The target is a DinB-like domain-containing protein from an Acidobacteriaceae bacterium.

Target sequence: MPDKELRQHLVTMLTEPNAHLTFDQVVSDFPPQYYGTMVDGHMHTAWQLLEHLRICQWDILEFSRDSDHVSPPFPEGYWPGQIAPPTDDAWNTSVERFKNDLQQMCDLISDESGDLFAKIPHGDGQTLLREALVLAKHNSYHMGQLVMLKKALKRLK

Starting minibinder sequence: FEELLDAFDDAFDSILQDDEIETDEEYERALTEAFERILEKAEEEGYDPELVRLLAEEFYKAMQ

Modelled complex:
């Protein structure tokens, strides 16, 4: 199979989740009064999930392209320190950073000068293909949590 | 290979449309069960067992 078709499939997985809501659809109208609300049966607030998505994606992107990248300490460095946005702009800033890094990851995957199957030289056996698949599944998993949290918050109204 | 990736996406869709799944614990359990079935079927259809194991490991890492 040509690499071009596989690259397109990976980009589609990242940008167009199947029947669950897209990232933008979930976050753009999330009610601000609930960004930091703990709900029984849900392990994280919306803010925690949004920042976890952003930090993990940023980490995967930078690992994939920057030999000097130093990953945050696991696990605490992949989560925000607060349950709610610390400033009025924090939610929107996190959303925009996530979108920008997503586009850059898609650009990296689409760049045919890179070899999807080659081991990343500064890694420990990882390939760009593996990083793309991990990112796609991680984004789908935690966006699903955010969708379920949003549904639960609507029932509280 | 793309059919296998589509099966994982279909599992996410099906589970998120199921109104009986409300908590994070129920969600994670349903996803884990669905993925195990997909991977088991992939082995039966002749996918390389090492590829199947690596995909399972990467799925678990993604849930961190």
């Amino acid at each position: 199979m040509p690499d071009k078709e596989l690259r397109q499939h990976l980009v589609t997985m990242l940008t167009e989740p199947n029947a669950h809501l897209t990232f933008d659809q979930v976050v753009s109208d999330f009610p601000p009064q609930y960004y930091g609300t703990m709900v029984d049966g849900h392990m994280h607030t919306a803010w925690q999930l949004l920042e976890h998505l952003r930090i993990c994606q940023w980490d995967i992107l930078e690992f994939s392209r920057d030999s000097d990248h130093v990953s945050p300490p696991f696990p605490e460095g992949y989560w925000p320190g607060q349950i709610a946005p610390p400033t009025d702009d924090a939610w929107n800033t996190s959303v925009e950073r996530f979108k920008n890094d997503l586009q850059q990851m898609c650009d990296l995957i689409s760049d045919e000068s890179g070899d999807l199957f080659a081991k990343i030289p500064h890694g420990d056996g990882q390939t760009l293909l593996r990083e793309a698949l991990v990112l796609a599944k991680h984004n789908s998993y935690h966006m699903g949590q955010l969708v379920m949290l949003k549904k639960a918050l609507k029932r509280l109204k | 290979f793309e059919e296998l990736l589509d099966a994982f996406d279909d599992a996410f869709d099906s589970i998120l449309q199921d109104d009986e799944i409300e908590t994070d614990e129920e969600y994670e359990r349903a996803l884990t069960e669905a993925f195990e079935r997909i991977l088991e079927k992939a082995e039966e259809e002749g996918y390389d067992p090492e590829l199947v194991r690596l995909l399972a490991e990467e799925f678990y890492k993604a849930m961190q």

Every structure and every effect on binding described here is a computed prediction, not a measurement.

## Design 1

What happens when the starting binder receives Asp13Tyr, Glu22Asp and Glu28Pro?

Prediction: Predicted affinity falls sharply, so the starting design stays. Binder Asp13 rests on target Ala19 and hydrogen-bonds to its backbone and to target His20, whereas tyrosine only grazes Ala19. Binder Asp22 adds a salt bridge to target Arg155. The lost hydrogen bonds, or proline straining the binder's second helix, may outweigh that gain.

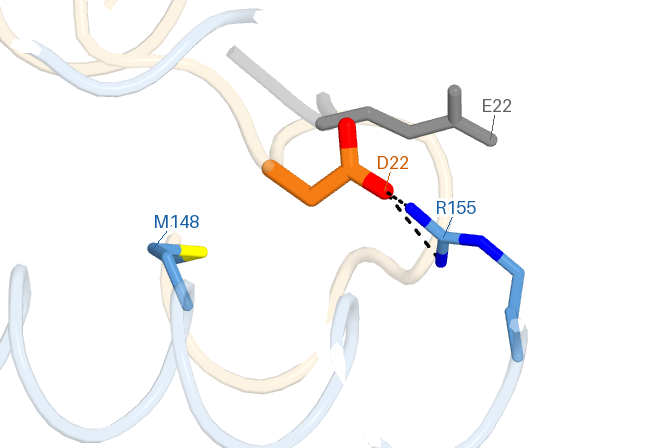
Glu22Asp, with the old side chain in gray, the new one in orange, and target Met148 and Arg155 in blue. These views use one predicted model apiece and draw its polar contacts as dashes; the text follows the consensus of the predictions, so the two can differ.

## Design 2

How does the starting binder fare with Phe12Glu, Asp24Asn and Phe59Ala?

Prediction: It becomes a far poorer predicted binder, and the mutations are dropped. Originally, binder Phe12 lies against target Ser140 and Tyr141, Phe59 brushes target Lys137, and Asp24 hydrogen-bonds to the target backbone at Gly41 and Met43. The variant cannot be placed reliably, so there are no new contacts to explain the loss.

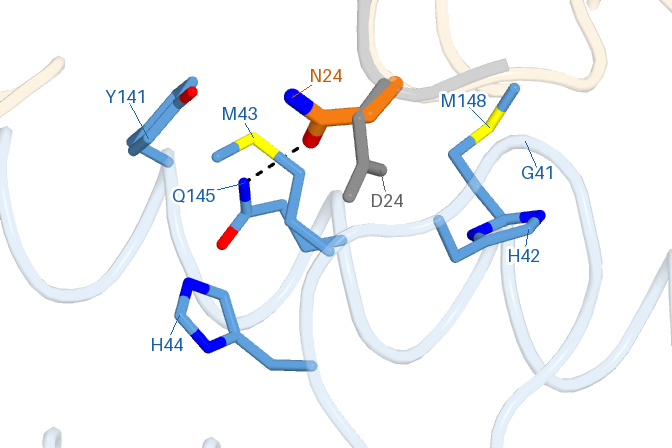
Asp24Asn, with target Gly41, His42, Met43 and Gln145.

## Design 3

What does Ala62Gly do on its own?

Prediction: Predicted affinity hardly moves, and alanine stays. In the binder's third helix, Ala62 sits against target Lys137 and His138, while glycine only skims target His138 and Tyr141. The methyl group apparently contributes little.

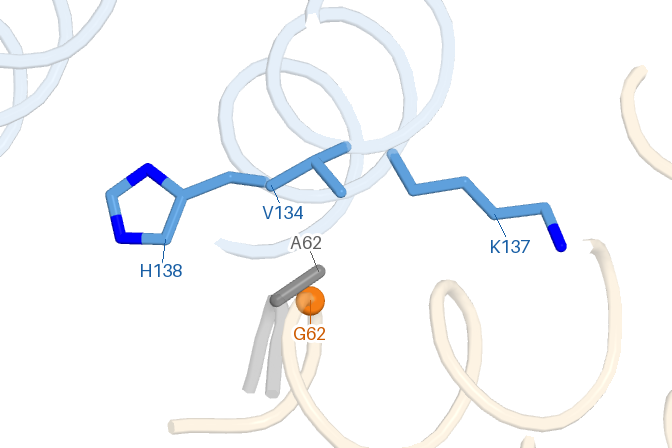
Ala62Gly beside target Val134, Lys137 and His138.

## Design 4

What is the effect of Phe12Glu alone?

Prediction: The mutation is predicted to boost binding, making this the best design so far. Phenylalanine in the binder's first helix lies against target Ser140 and Tyr141. Glutamate instead forms a salt bridge with target Lys137 and a hydrogen bond with Ser140, so a carboxylate seems to suit these polar neighbors better than a ring does.

Elsewhere, binder Glu2 gains contact with target Leu6, while binder Phe8 and Glu58 lose packing against target Lys137 and Val134, respectively. The loss in Design 2 now appears to involve its other mutations.

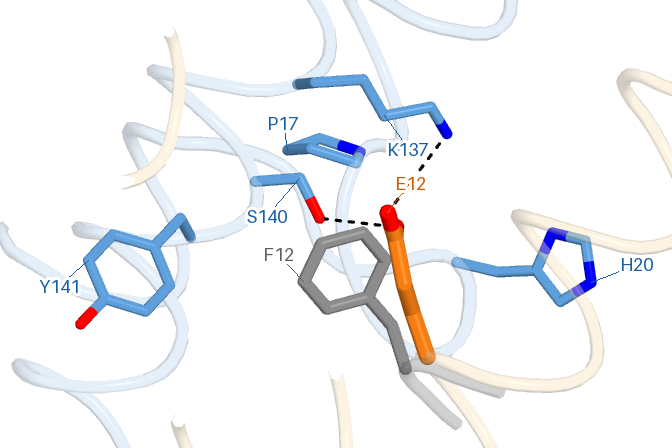
Phe12Glu among target Lys137, Ser140 and Tyr141.

## Design 5

With binder Glu12 in place, what follows from Phe8Lys, Tyr27Phe and Phe59Tyr?

Prediction: They are predicted to diminish binding greatly and are not kept. Binder positions 27 and 59 retain their packing partners, but position 8 loses its light touch on target Lys137. Binder Glu2 and Leu5 also lose their hold on target Leu6 and Leu133, although binder Asp19 gains salt bridges to target Lys151 and Arg155. Repulsion between the new lysine and target Lys137 may unsettle the first helix, but no mutation is isolated.

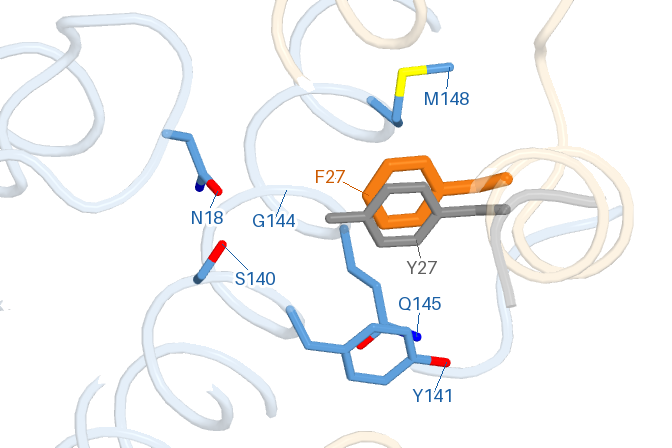
Tyr27Phe, with target Tyr141, Gly144, Gln145 and Met148.

## Design 6

How does Design 4 respond to Glu12Pro, Phe59Leu and Lys61Pro?

Prediction: Predicted affinity falls steeply, leaving Design 4 ahead. Binder Pro12 has neither the salt bridge to target Lys137 nor the hydrogen bond to target Ser140. That lysine also loses its bridge to binder Asp9 and its packing with position 59. Binder Pro61 removes a positive charge near target Arg130, but both prolines sit in helices, which they probably distort.

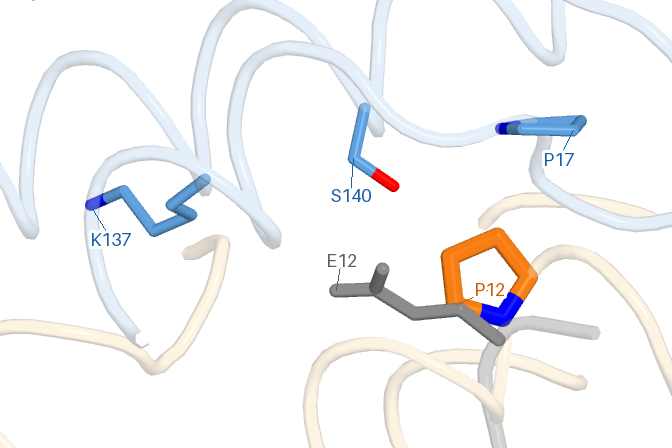
Glu12Pro near target Pro17, Lys137 and Ser140.

## Design 7

What if Design 4 takes Glu12Phe, Asp13Ser and Gln64Phe?

Prediction: The result is a poorer predicted binder and is set aside. Binder Phe12 returns to target Ser140 and Tyr141, and the salt bridges from binder positions 9 and 12 to target Lys137 disappear. Binder Ser13 gives up the hydrogen bond to target Ala19, and Phe64 loses glutamine's faint contacts. Reversing Design 4's mutation plausibly explains at least part of the decline.

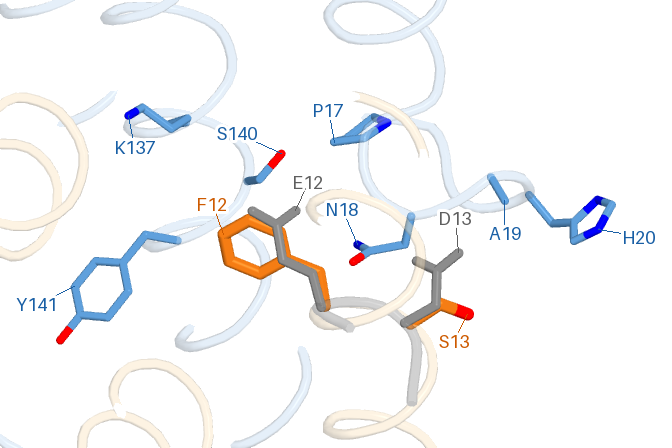
Glu12Phe and Asp13Ser, with target Asn18, Ala19, Lys137, Ser140 and Tyr141.

## Design 8

Where do Glu2Ile, Asp13Ala and Glu58Val take Design 4?

Prediction: Predicted affinity rises, and all three mutations are carried forward. Binder Ile2 lies against target Glu5, Leu6 and His9, giving up a hydrogen bond but removing a negative charge beside Glu5. Binder Val58 trades a salt bridge with target Arg130 for packing against target Leu133, Val134 and Lys137, while binder Glu57 takes over the bridge. Binder Ala13 still rests on target Ala19, without the hydrogen bond. Less repulsion and more nonpolar contact are likely reasons, though the credit cannot be divided.

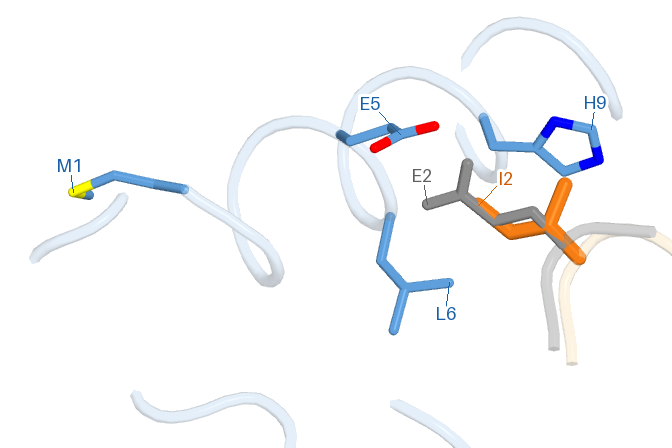
Glu2Ile beside target Glu5, Leu6 and His9.

## Design 9

How do Tyr27Asn, Lys61His and Ala62Leu affect Design 8?

Prediction: Together they are predicted to diminish binding, so none is kept. Binder Tyr27 hydrogen-bonds to the backbone of target Tyr141 and covers Tyr141, Gly144, Gln145 and Met148, of which asparagine retains only Met148. Binder His61 gains a hydrogen bond to target Arg130, and Leu62 reaches target Tyr141. Asparagine may be too short for its site, at a cost these gains do not repay.

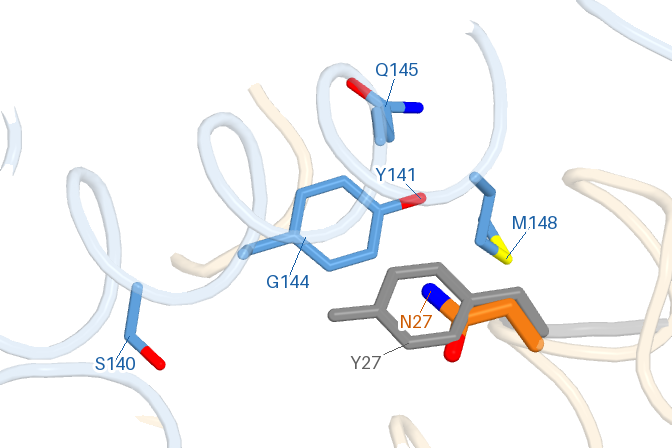
Tyr27Asn, with target Tyr141, Gly144, Gln145 and Met148.

## Design 10

What comes of Leu16Gln, Asp24Asn and Glu28Ile?

Prediction: Predicted affinity falls, and Design 8 remains the best design so far. Binder Gln16 hydrogen-bonds to target Ser140 but loses leucine's contacts with target Ala19, His20 and Lys151. Binder Asn24 lets go of the target loop from Gly41 to Met43 and bonds to target Gln145 instead, while Ile28 settles against target Tyr141. Losing either set of loop contacts could account for the decline.

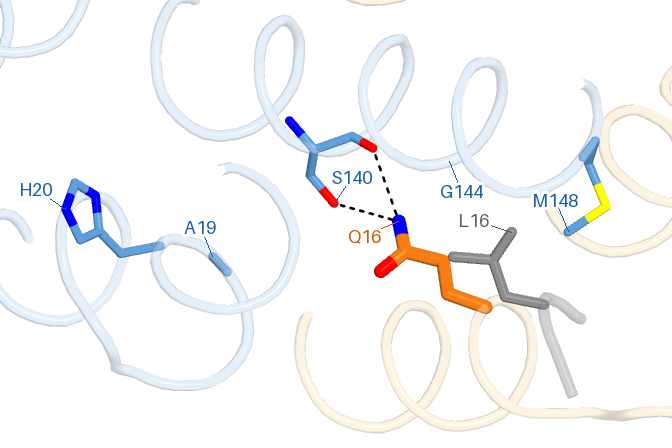
Leu16Gln among target Ala19, His20, Ser140 and Gly144.

## Design 11

How does a variant with Glu12Gln, Leu16Met and Tyr27Trp compare with Design 8?

Prediction: The two are comparable predicted binders, so Design 8 stays. Binder Gln12 loses the salt bridge to target Lys137 but bonds to both the side chain and backbone of target Ser140. Binder Met16 exchanges target Ala19, His20 and Lys151 for Val147. Binder Trp27 preserves the hydrogen bond to the backbone of target Tyr141 and most of the packing. Each change may be mild, or their effects may cancel.

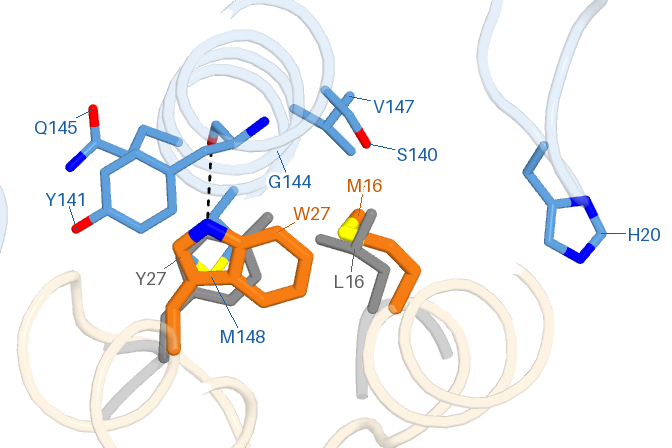
Tyr27Trp and Leu16Met, with target Tyr141, Gly144, Val147 and Met148.

## Design 12

What do Asp6Gly, Asp24Gln and Tyr27Pro do together?

Prediction: They are predicted to diminish binding severely and are discarded. The original binder residues hydrogen-bond to the target: Asp6 to His9, Asp24 to Gly41 and Met43, and Tyr27 to Tyr141. No dependable arrangement emerges for the variant, so its contacts are unknown. Proline may disrupt the second helix close to where it grips the target loop.

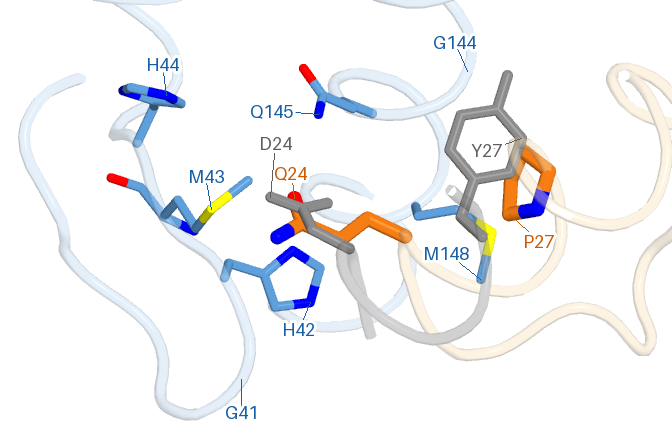
Asp24Gln and Tyr27Pro, with target Gly41, His42, Met43, Gln145 and Met148.

## Design 13

How does Design 8 fare with Glu22Gln alone?

Prediction: Predicted affinity holds steady, and the mutation is not adopted. This binder loop residue hydrogen-bonds to target His42 through its own backbone both before and after, which probably explains why its charge matters little.

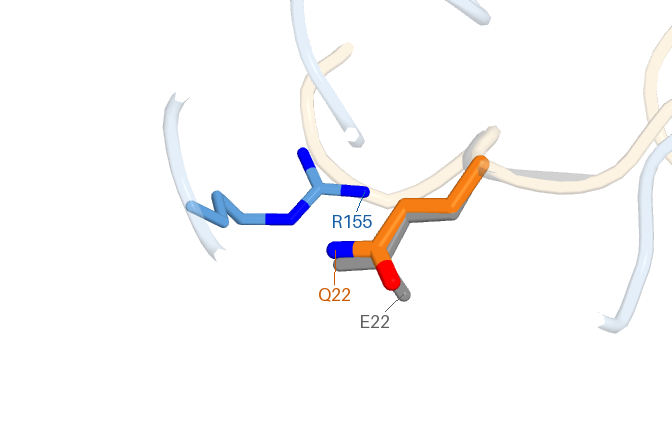
Glu22Gln near target Arg155.

## Design 14

What changes with Asp6Met, Leu55Met and Ala62Ser?

Prediction: Binding is predicted to stay about level, and Design 8 is retained. Binder Met6 replaces a hydrogen bond to target His9 with a glancing contact. Binder Met55 sits more closely against target Leu133, and Ser62 meets target His138 as well as Lys137. Small packing gains may offset the lost bond.

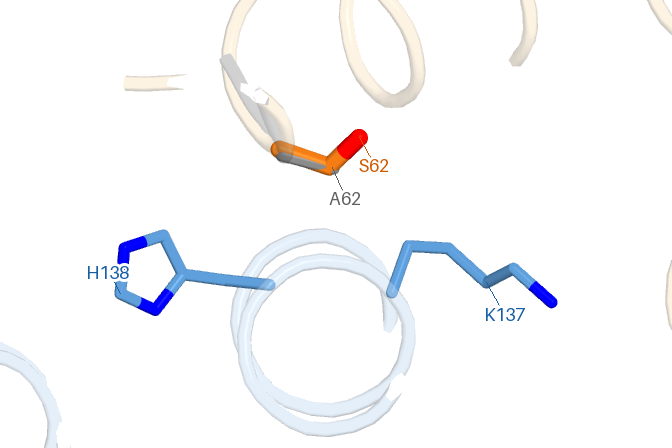
Ala62Ser beside target Lys137 and His138.

## Design 15

What results from Phe1Met, Glu22Gln and Tyr27Gln?

Prediction: This is a better predicted binder and becomes the best design so far. Binder Met1 keeps contact with target Leu6 and also reaches Leu129, perhaps because its flexible chain fits between the leucines. Binder Gln27 covers less surface than tyrosine, but unlike the shorter asparagine it keeps the hydrogen bond to the backbone of target Tyr141 and lies against both Gly144 and Met148.

Target Lys151 gains a salt bridge with binder Asp19 and loses its bond to binder Leu16, while binder Leu5 leaves target Met13. Since Glu22Gln is neutral alone and its contact is unchanged, the gain probably comes from position 1, position 27 or both.

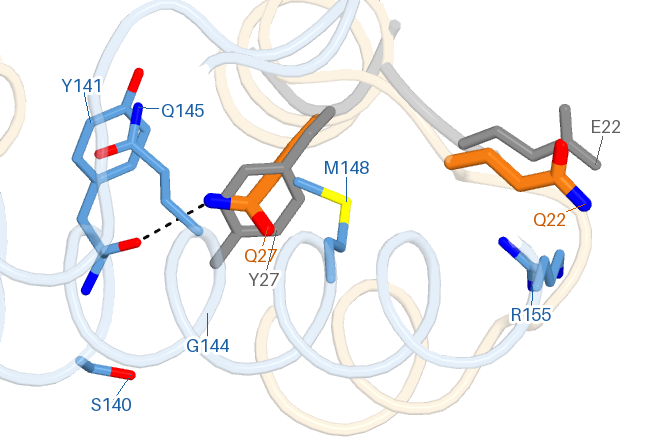
Tyr27Gln and Glu22Gln, with target Tyr141, Gly144, Met148 and Arg155.

## Design 16

How does Design 15 respond to Asp9Asn, Ser14Ala and Ala62Gly?

Prediction: Predicted affinity is much the same, so Design 15 stays. Binder Asn9 turns the salt bridge with target Lys137 into a hydrogen bond and adds contact with target Met13, which may compensate. Binder position 14 has no lasting partner either way, and Gly62 only brushes the target helix around Lys137.

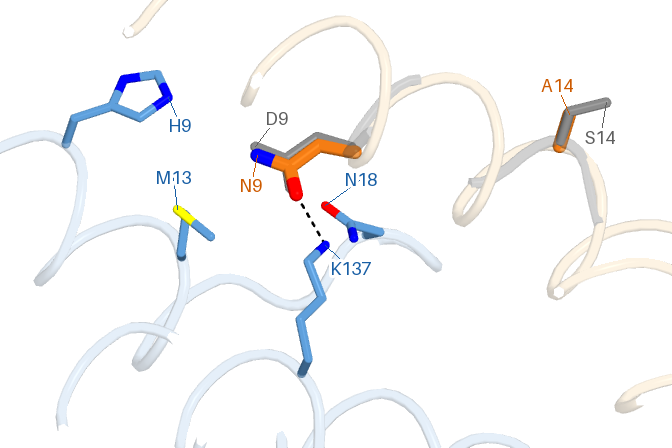
Asp9Asn and Ser14Ala, with target His9, Met13, Asn18 and Lys137.

## Design 17

What is the effect of Gln17Glu, Gln22Thr and Ala62Gly?

Prediction: Little change in binding is predicted, and none is carried forward. Binder Glu17 and Gly62 loosen their contacts with target Ala19 and Lys137, respectively, apparently at little cost. Binder Thr22 maintains the backbone hydrogen bond to target His42, as glutamate, aspartate and glutamine do.

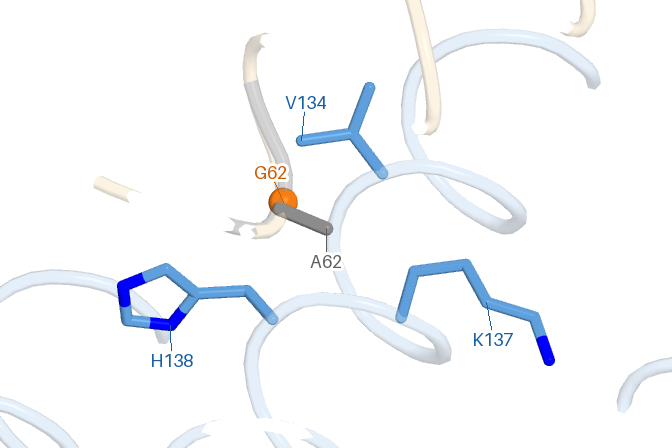
Ala62Gly, with target Val134, Lys137 and His138.

## Design 18

What happens with Gln17Phe, Asp19Trp and Gln22Trp?

Prediction: Predicted affinity falls far below that of Design 15, and the mutations are dropped. Beforehand, binder Gln17 rests on target Ala19, Asp19 pairs with target Lys151, and Gln22 bonds to target His42. The variant's placement is too uncertain to assign contacts. Three bulky aromatics may deform the loop joining the binder's first two helices, and tryptophan cannot replace the salt bridge.

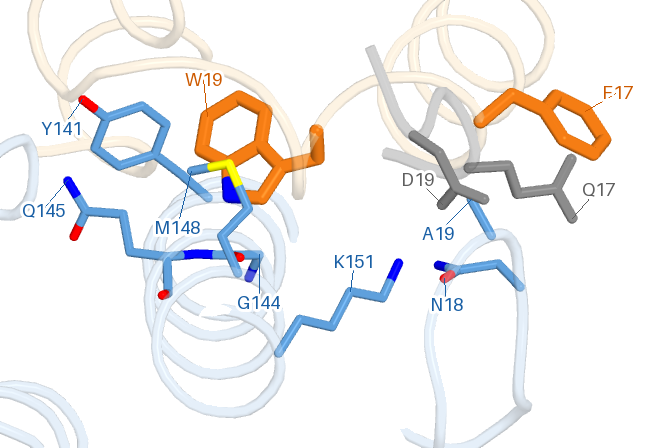
Asp19Trp and Gln17Phe, superimposed on the earlier design's pose, with target Asn18, Ala19, Met148 and Lys151.

## What the predictions favor

The best design overall is Design 15, a far better predicted binder than the start. It carries Phe1Met, Glu2Ile, Phe12Glu, Asp13Ala, Glu22Gln, Tyr27Gln and Glu58Val.

Final sequence: MIELLDAFDDAEASILQDDEIQTDEEQERALTEAFERILEKAEEEGYDPELVRLLAEVFYKAMQ

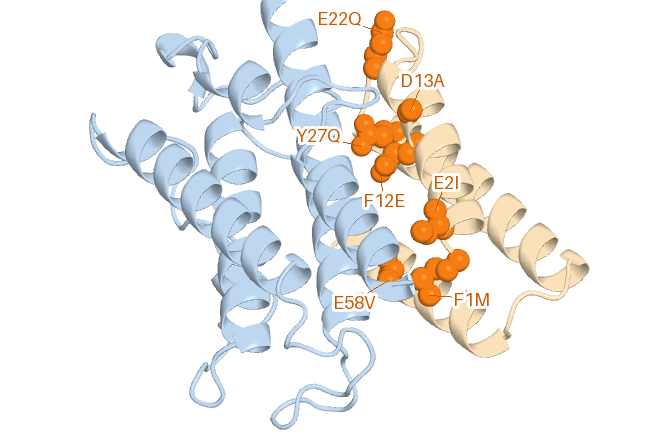
The final complex, with the target in pale blue, the binder in pale orange and the side chains that differ from the start as orange spheres.

The predictions favor polar partners for target Lys137 and Ser140. Glutamate at binder position 12 is the only gain shown in isolation, and binder Asp9 pairs with the same lysine, although amides at either position are tolerated in combinations. Nonpolar side chains are favored at binder positions 1, 2 and 58, which join Leu5 in covering target Leu6, His9, Leu129, Leu133 and Val134.

In the binder's second helix, the predictions favor keeping Asp24 against the target loop from Gly41 to Met43. Binder position 27 appears to need a hydrogen-bond donor long enough to reach the backbone of target Tyr141, such as glutamine, tyrosine or tryptophan. Leucine or methionine suits binder position 16, position 22 accepts several polar residues, and position 62 accepts small ones.

The predictions disfavor prolines in the binder's helices, replacing Asp24, a lysine near target Lys137, and clustered aromatics around the binder's loop between helices one and two. Each of these warnings rests on designs with several mutations at once.